Designing a helical minibinder against a DUF1934 protein

The DUF1934 domain-containing protein from Bacillaceae poses a problem of mixed chemistry. Its binding site is built largely of β-strands, where aromatic and methionine side chains lie among acids and arginines. A binder must cover the nonpolar patches while accommodating the charges beside them. All structures and binding outcomes described here are computed, and none comes from an experiment.

Target sequence: MRQTKIPVWIEMNTAITEEDDTEYTTLKAAGTYSANGGLTVVNFTEESEEVGETKTLITITGDKVSIKRSGGFEMKQVFIKNQPTENVYRHPYGTMHMETSTHAMTFSPLTTGSPAELTISYTVTLNQAQSRRHALTLRVQEESNG

Starting binder sequence: MSDDDDDDEKREKFRQYAIKLLEKILSNGKMVKSFRKEYEKDLKFLKDNPNASRSEILDIFQDAFLYYYEIARHR

Backbone model:
């Protein structure tokens, strides 16, 4: 399969809400974007003072989004609208499995003059007694000519 | 066999690791109040209960680790 990887800027916004209070963060990174045959792949590297470099791979199809992170902690998240899925975090003290319920998921592909945008609204259930509402927005912009 | 000693040592190491993670999370002065209150309660529980079970430690750790990974490590 031959794909053209487009250099891009990534802006990823993450929000976690519990008891009407919301924590926000924004990550900005450089990466690549490719699309072929209904599959979109976004790659980028993020840096954390504690764990160093983390590589993120996001794959997007019509009904499914997968996010895999490696390099620091290992993590895989799968999002399918209206289906429970498993978030997996691998840590020295064990593999943590958390249930994800995806409520809304939209994707607009990268076009000339328009950034790509992925939005996912979901709930993570911890030990059945706690749940948190998450919102993830990923904006993907072709690198500026300049 | 030394399985019981090994399990208790692993549990204690896990408890200490979770404590350090919570202390790291709580060192952020701009943390939203309700999240701060939650993790302060969790930290107190782990410190006050040196014999907390692995399951009790794991419940606290999963929550704190998710918050750390998604929010705090970017700050």
């Amino acid at each position: 399969m031959r794909q053209t990887k487009i250099p891009v800027w990534i802006e990823m916004n993450t929000a976690i809400t519990e008891e009407d209070d919301t924590e926000y963060t924004t990550l900005k990174a450089a990466g690549t974007y490719s699309a072929n045959g209904g599959l979109t792949v976004v790659n980028f590297t993020e840096e954390s003072e504690e764990v160093g470099e983390t590589k993120t791979l996001i794959t997007i199809t019509g009904d499914k989004v997968s996010i895999k992170r490696s390099g620091g902690f290992e993590m895989k998240q799968v999002f399918i609208k209206n289906q429970p899925t498993e978030n997996v975090y691998r840590h020295p003290y064990g593999t943590m499995h958390m249930e994800t319920s995806t409520h809304a998921m939209t994707f607009s592909p990268l076009t000339t003059g328009s950034p790509a945008e992925l939005t996912i609204s979901y709930t993570v259930t911890l030990n059945q007694a706690q749940s948190r509402r998450h919102a993830l927005t990923l904006r993907v912009q072709e690198e500026s000519n300049g | 066999m030394s399985d019981d000693d090994d399990d208790d040592e692993k549990r204690e190491k896990f408890r200490q690791y979770a404590i350090k993670l919570l202390e790291k999370i709580l060192s952020n002065g701009k943390m939203v109040k309700s999240f701060r209150k939650e993790y302060e309660k969790d930290l107190k529980f782990l410190k006050d209960n040196p014999n907390a079970s692995r399951s009790e430690i794991l419940d606290i750790f999963q929550d704190a680790f998710l918050y750390y990974y998604e929010i705090a490590r970017h700050r």

The 75-residue binder has three helices, with helix 3 supplying most of the contacts. Each mutant is made from, and compared with, the best design so far. Substitutions always refer to the binder.

1. Y68F/R73Y: a worse binder, by prediction. Both positions lie on helix 3. Removing the hydroxyl of binder Tyr68 eliminates its hydrogen bond to target Glu50, and Phe68 only grazes target Val51. Tyr73 rests against target Glu46, Ser48 and Val51 but cannot replace the salt bridge from Arg73 to Glu46. This acidic region may prefer polar partners. The starting design is kept.

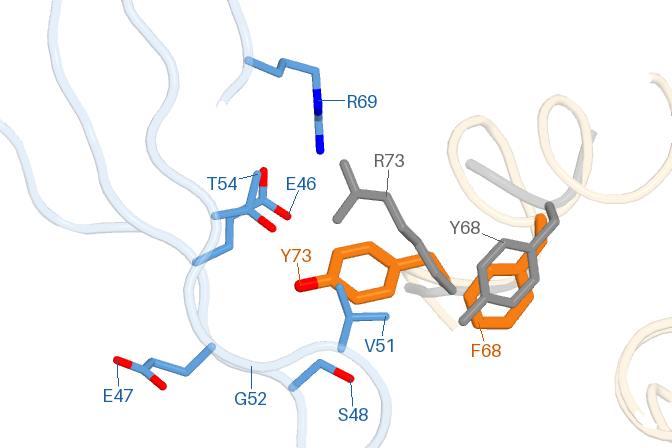
R73Y and Y68F near target Glu46, Ser48 and Val51, with old side chains gray, new ones orange and target residues blue. Each close-up shows one of several predicted models, with close polar atoms joined by dashes; the text goes by what most predictions agree on, which may be fewer bonds.

2. Swap in V32T/D63S and the binder ends up stronger in the prediction. In the loop before helix 2, Thr32 preserves valine's branched shape and contacts while adding a hydrogen bond to target Glu23. On helix 3, Ser63 gives up aspartate's salt bridge to target Arg132 but still hydrogen-bonds to that residue. Either substitution could account for the gain, and both are carried forward.

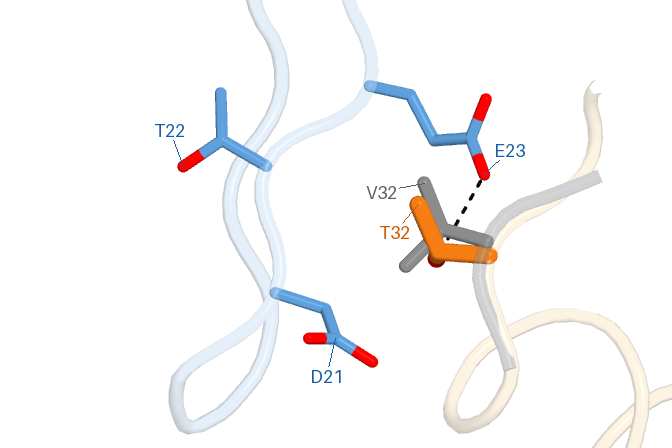
V32T beside target Asp21, Thr22 and Glu23.

3. Checked in silico, S63Y/E70A looks like a downgrade. Binder Tyr63 reaches target Leu126 and the backbone of Gln130 and Ser131, but loses serine's side-chain hydrogen bond to Arg132. Further along helix 3, Ala70 forfeits glutamate's salt bridge to target Arg69 and its contact with His134. The new tyrosine contacts apparently cannot offset these losses.

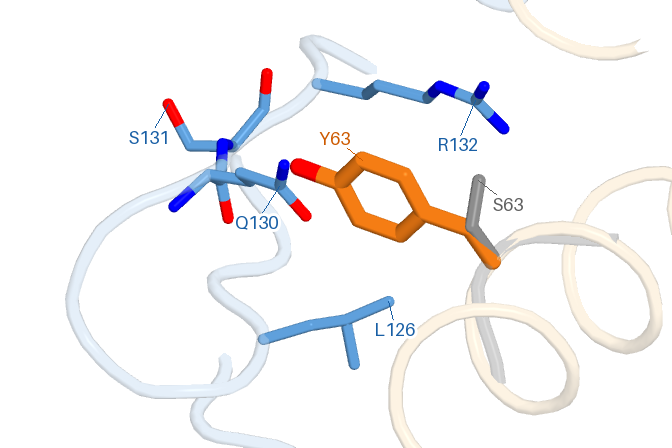
S63Y with target Leu126, Gln130, Ser131 and Arg132.

4. For L66H/H74R, the computed result is a gain in binding over the best design so far. Binder Leu66 lies against target Val124 and His134, whereas His66 meets Tyr89, Met98 and Leu126 and hydrogen-bonds to Arg132. Near the end of helix 3, Arg74 turns a hydrogen bond with target Glu46 into a salt bridge, despite the nearby target Arg69. Both plausibly improve polar pairing, and both are retained.

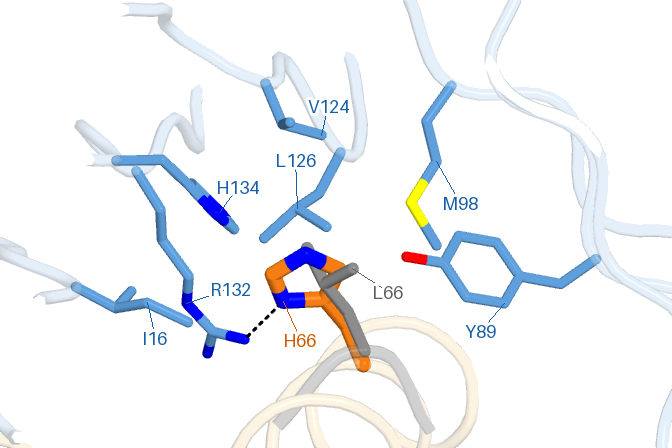
L66H among target Tyr89, Met98, Leu126 and Arg132.

5. The S34N/F61L mutant is predicted to be inconsequential for binding. On helix 2, Asn34 reproduces serine's hydrogen bonds to target Asp21. On helix 3, Leu61 keeps phenylalanine's contact with target Met96 but loses His91, suggesting that a smaller hydrophobic group can serve here. Neither substitution is adopted.

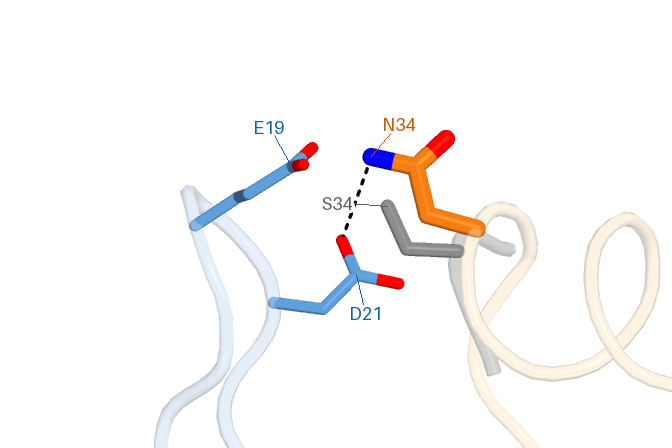
S34N near target Glu19 and Asp21.

6. F61T/Y67L: a far worse binder, as modelled. Binder Thr61 hardly reaches target His91 and Met96, which phenylalanine covers. Leu67 loses both the packing and the hydrogen bond that tyrosine makes with target Glu23. Removing two rings from helix 3 probably leaves the interface poorly filled, although their separate costs are unknown.

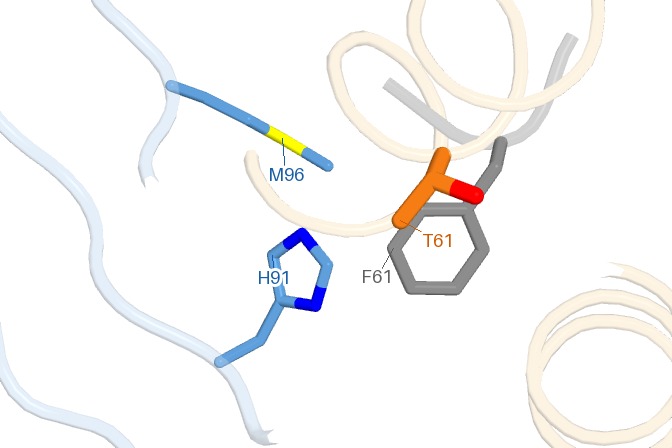
F61T opposite target His91 and Met96.

7. With L58M/Y69D swapped in, the binder is predicted to end up stronger. Binder Leu58 has no lasting contact, while the longer Met58 reaches target Gly94 and Met96. Also on helix 3, Asp69 gives up tyrosine's contact with target Met75 but stays against Phe73 and Tyr89, adding a hydrogen bond to Tyr89 and a salt bridge to target Arg69. Greater reach and charge pairing may both contribute. This mutant becomes the best design so far.

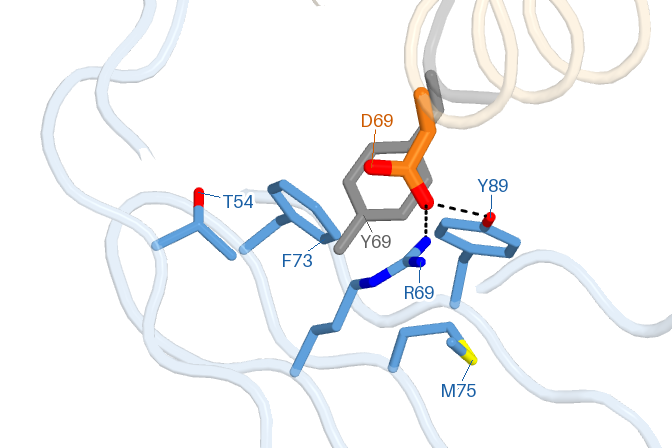
Y69D with target Arg69, Phe73, Met75 and Tyr89.

8. F14E/S34K looks like a downgrade in silico. On helix 1, Glu14 largely abandons phenylalanine's contact with target Tyr93. Binder Lys34 gains a salt bridge to target Glu19 but loses serine's hydrogen bonds to Asp21, and the backbone bond from binder Lys33 to Asp21 also disappears. An exposed salt bridge may be a poor exchange for this close network.

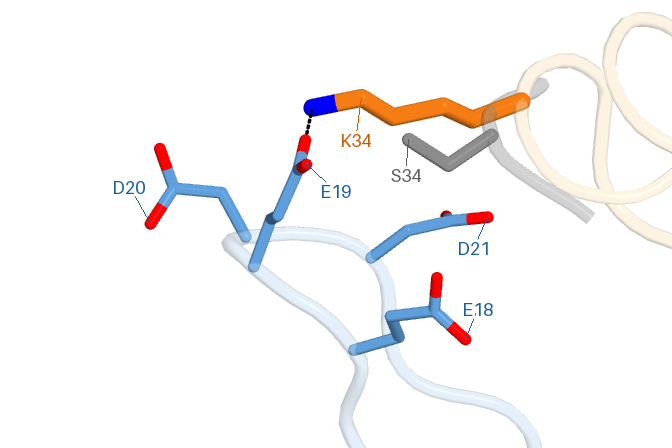
S34K beside target Glu18, Glu19 and Asp21.

9. For M31I/E38R, the modelled result is parity with the best design so far. Loop position 31 only brushes target Glu23 with either side chain. On helix 2, Glu38 pairs with target Arg132 while sitting near the like-charged Glu18, and Arg38 reverses the arrangement. Each charge thus meets one attraction and one repulsion, which may explain the tie. Met31 and Glu38 stay.

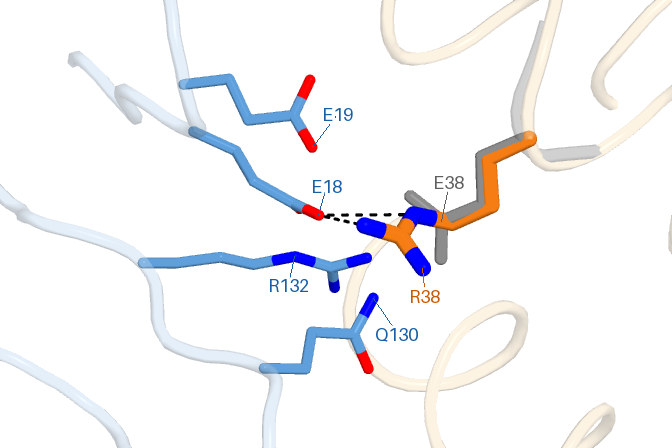
E38R between target Glu18 and Arg132, near Gln130.

10. The computed verdict on S34T/Q62L is that it makes no real difference. Binder Thr34 keeps a hydroxyl and the hydrogen bonds to target Asp21. On helix 3, Leu62 loses glutamine's hydrogen bonds to target His97 and Asn127 but still lies against Met96, Met98 and Leu126. Nonpolar contact may compensate for the missing bonds. The mutant is not adopted.

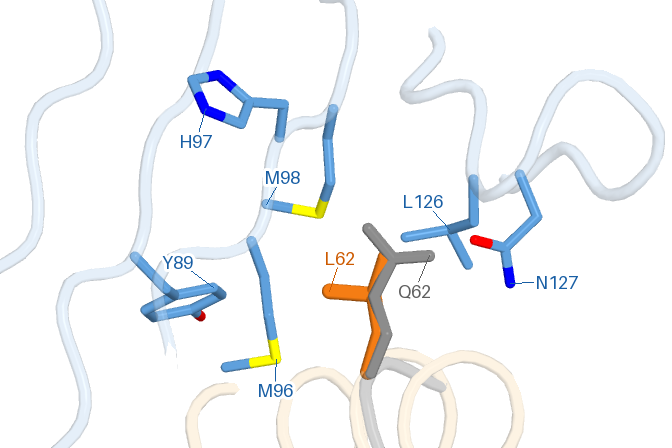
Q62L among target Met96, His97, Met98, Leu126 and Asn127.

11. T32N/R74E: a worse predicted binder. In the loop, Asn32 trades threonine's side-chain hydrogen bond to target Glu23 for one to the backbone of Thr22. Binder Glu74 loses arginine's salt bridge to target Glu46 and its contact with Leu27. Bringing another acid to this acidic region is a likely cost, though the loop change may share the blame.

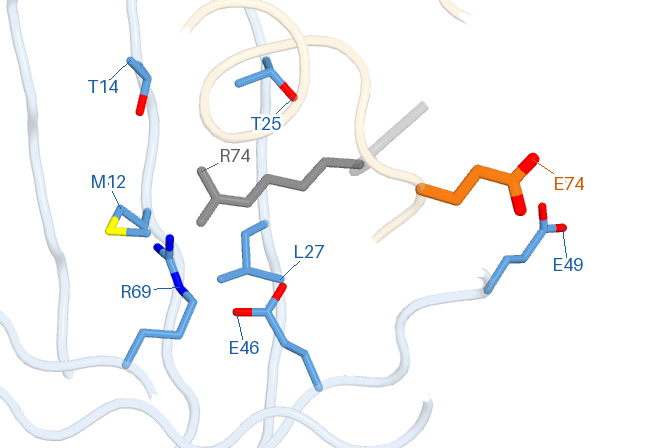
R74E near target Leu27, Glu46 and Arg69.

12. Swap in F14A/F61L and the modelled binder performs much like the best design so far. Binder Ala14 still touches target Tyr93, while Leu61 only skims Tyr93 and Met96. Binder Lys13 and Tyr17 pick up contacts with target Tyr93 and His91, respectively, perhaps compensating. Neither phenylalanine appears indispensable, but with no gain both are left in place.

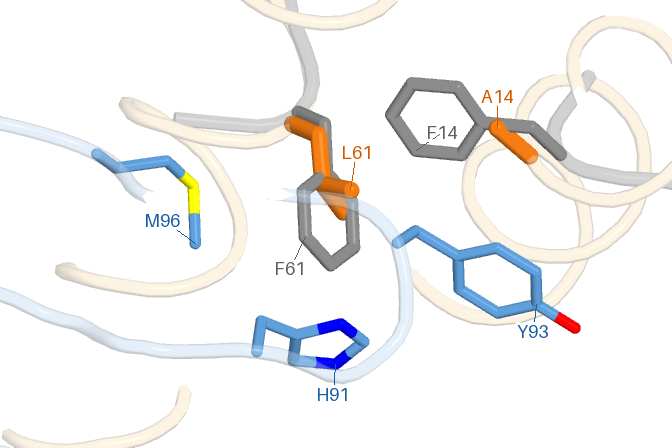
F61L and F14A near target His91, Tyr93 and Met96.

13. Examined in silico, Y17T/E38D looks like a step down. On helix 1, Thr17 hydrogen-bonds to target Tyr93 but loses tyrosine's contact with His91. Binder Asp38, one methylene shorter than glutamate, no longer bonds to target Gln130 or Arg132, yet remains near Glu18. It seems to keep the repulsion without the attraction, and both shorter side chains may contribute to the loss.

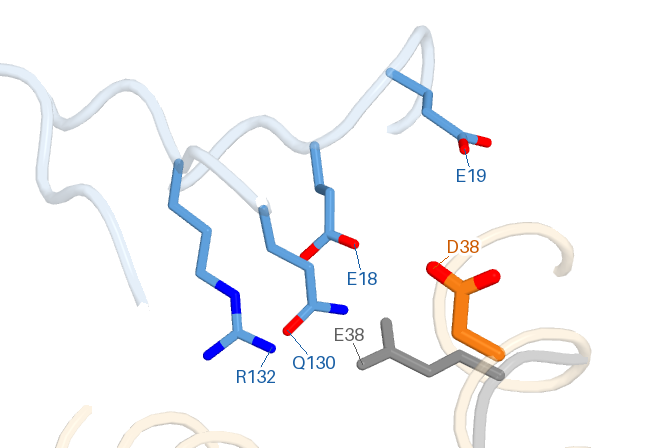
E38D with target Glu18, Gln130 and Arg132.

14. For Y17K/F65M, the prediction is a loss of binding relative to the best design so far. Binder Lys17 touches target Tyr93 but, like threonine, misses His91. On helix 3, Met65 keeps target Phe73 and His91 and gains Met96, but loses phenylalanine's contacts with Val51 and Tyr89. Flat rings probably fit this aromatic patch better than flexible chains do.

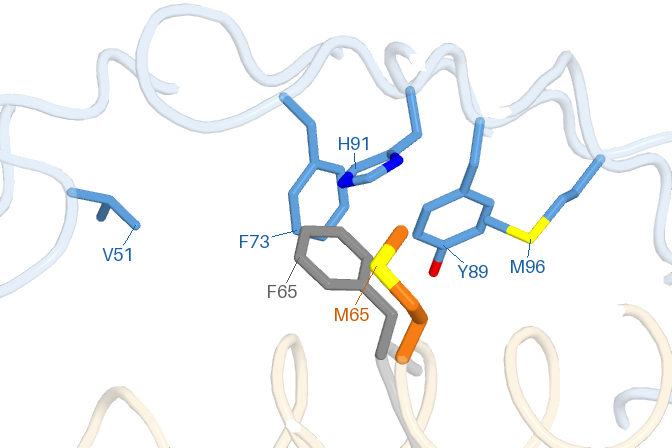
F65M among target Val51, Phe73, Tyr89, His91 and Met96.

15. The D69I/E70Y mutant is computed to be neutral for binding. Binder Ile69 retains contact with target Phe73 but loses aspartate's bonds to target Arg69 and Tyr89. Next door, Tyr70 keeps glutamate's contacts with target Ile16 and His134 and hydrogen-bonds to both Arg69 and Tyr89. The polar role appears to pass from one position to its neighbor. Asp69 and Glu70 remain.

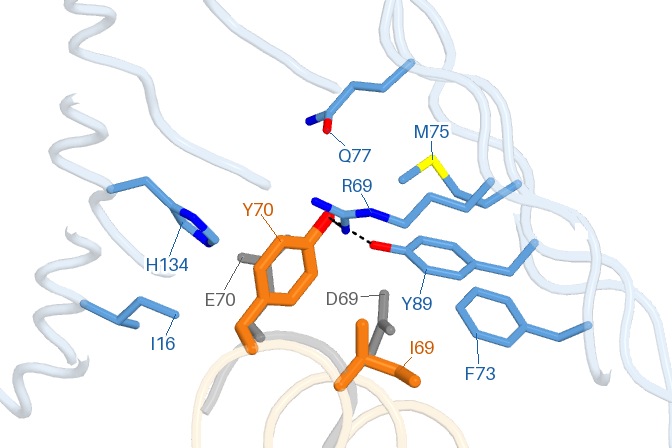
E70Y and D69I with target Ile16, Arg69, Phe73, Tyr89 and His134.

16. S34A/F35Q: a worse binder in the computation. Binder Ala34 loses serine's hydrogen bonds to target Asp21, and Gln35 makes only glancing contact with target Glu18 and Glu23, where phenylalanine sits snugly. Bonds from binder Thr32, Lys33 and Glu38 also vanish, suggesting that the start of helix 2 loosens as a unit.

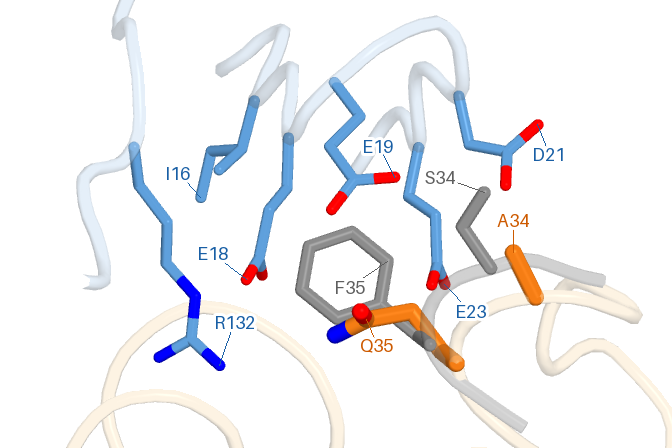
F35Q and S34A near target Glu18, Asp21 and Glu23.

17. Swapping in F14H/Y68P leaves a far weaker predicted binder. Binder His14 maintains the contact with target Tyr93. Pro68, however, loses tyrosine's hydrogen bond to target Ser48 and its packing against Glu50 and Val51. Proline also lacks the amide hydrogen that a helix needs, so distortion of helix 3 is the likelier cause, although the substitutions are not tested separately.

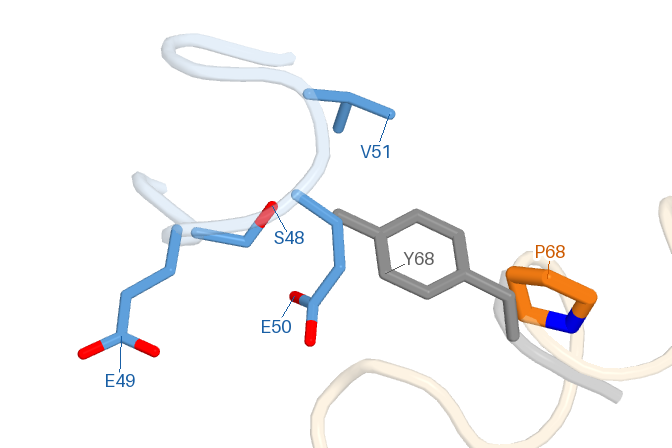
Y68P opposite target Ser48, Glu50 and Val51.

18. In silico, Y67F/R75N looks like an even trade. Binder Phe67 loses the hydrogen bond to target Glu23 but still rests against it. At the C-terminus, Asn75 exchanges arginine's bonds to target Glu23 and Tyr24 for a hydrogen bond to Thr25. Given the large predicted loss with F61T/Y67L, the ring at 67 may matter more than its hydroxyl. Neither substitution is kept.

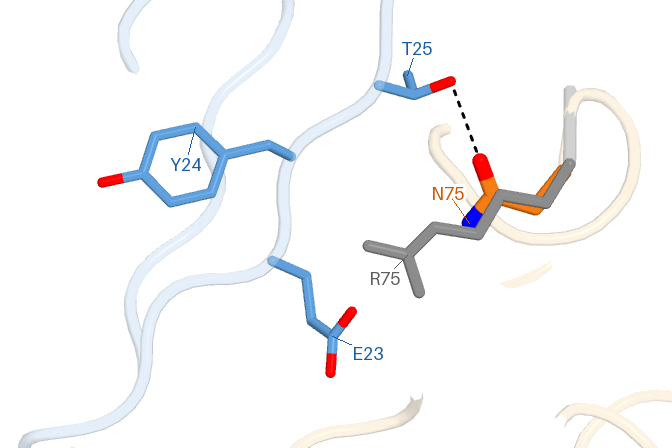
R75N beside target Glu23, Tyr24 and Thr25.

19. For Q62M/R74Q, the computed result is weaker binding than the best design so far. Binder Met62 keeps the same nonpolar partners as the tolerated Leu62 and sheds the same hydrogen bonds. Gln74 still touches target Leu27 but has no salt bridge to Glu46. Since both mutants that remove Arg74 fare worse, the missing charge is the more probable explanation.

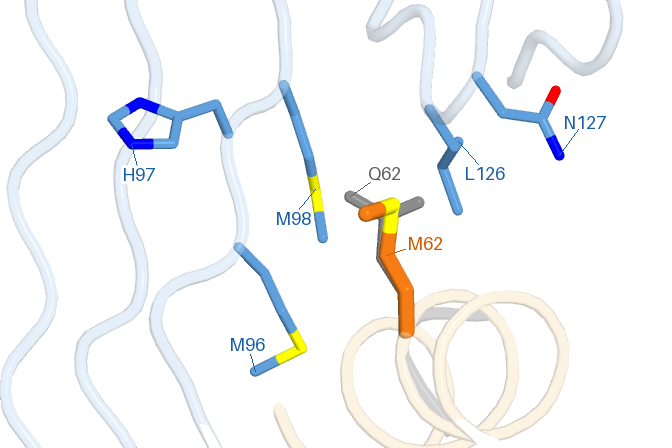
Q62M with target Met96, His97, Met98, Leu126 and Asn127.

The best design overall is mutant 7, which carries V32T/L58M/D63S/L66H/Y69D/H74R. It is predicted to bind far better than the starting design, and its interface is modelled with confidence.

Final binder sequence: MSDDDDDDEKREKFRQYAIKLLEKILSNGKMTKSFRKEYEKDLKFLKDNPNASRSEIMDIFQSAFHYYDEIARRR

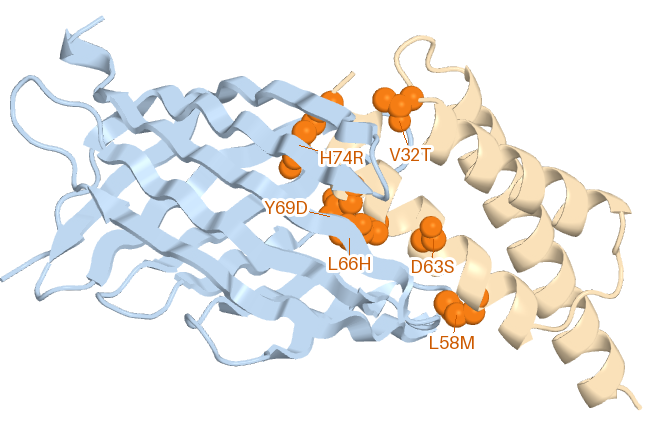
The final complex, with the target pale blue, the binder pale orange and side chains that differ from the start shown as orange spheres.

Because the substitutions come in pairs, preferences at single positions remain inferences. The predictions favor an intact helix 3 that combines rings with well-placed polar groups. The rings are binder Phe65 against target Phe73, Tyr89 and His91, Tyr68 by target Ser48 and Val51, and either Tyr or Phe at 67 against target Glu23. Binder Met58 and either Phe or Leu at 61 suit the surface around target Met96. The polar groups are binder Arg73 and Arg74 toward target Glu46, Ser63 and His66 toward target Arg132, and a partner for target Arg69 and Tyr89, supplied by Asp69 or Tyr70.

Outside helix 3, the predictions favor binder Tyr17 against target His91 and Tyr93. Along the acidic stretch from target Glu18 to Glu23, they favor binder Thr32, a small hydrogen-bonding residue at 34 (Ser, Thr or Asn), Phe35 and a long side chain of either charge at 38. They argue against proline in helix 3, removing the positive charge at 74, shortening Glu38, and stripping rings from positions 61 and 67 or 17 and 65 together.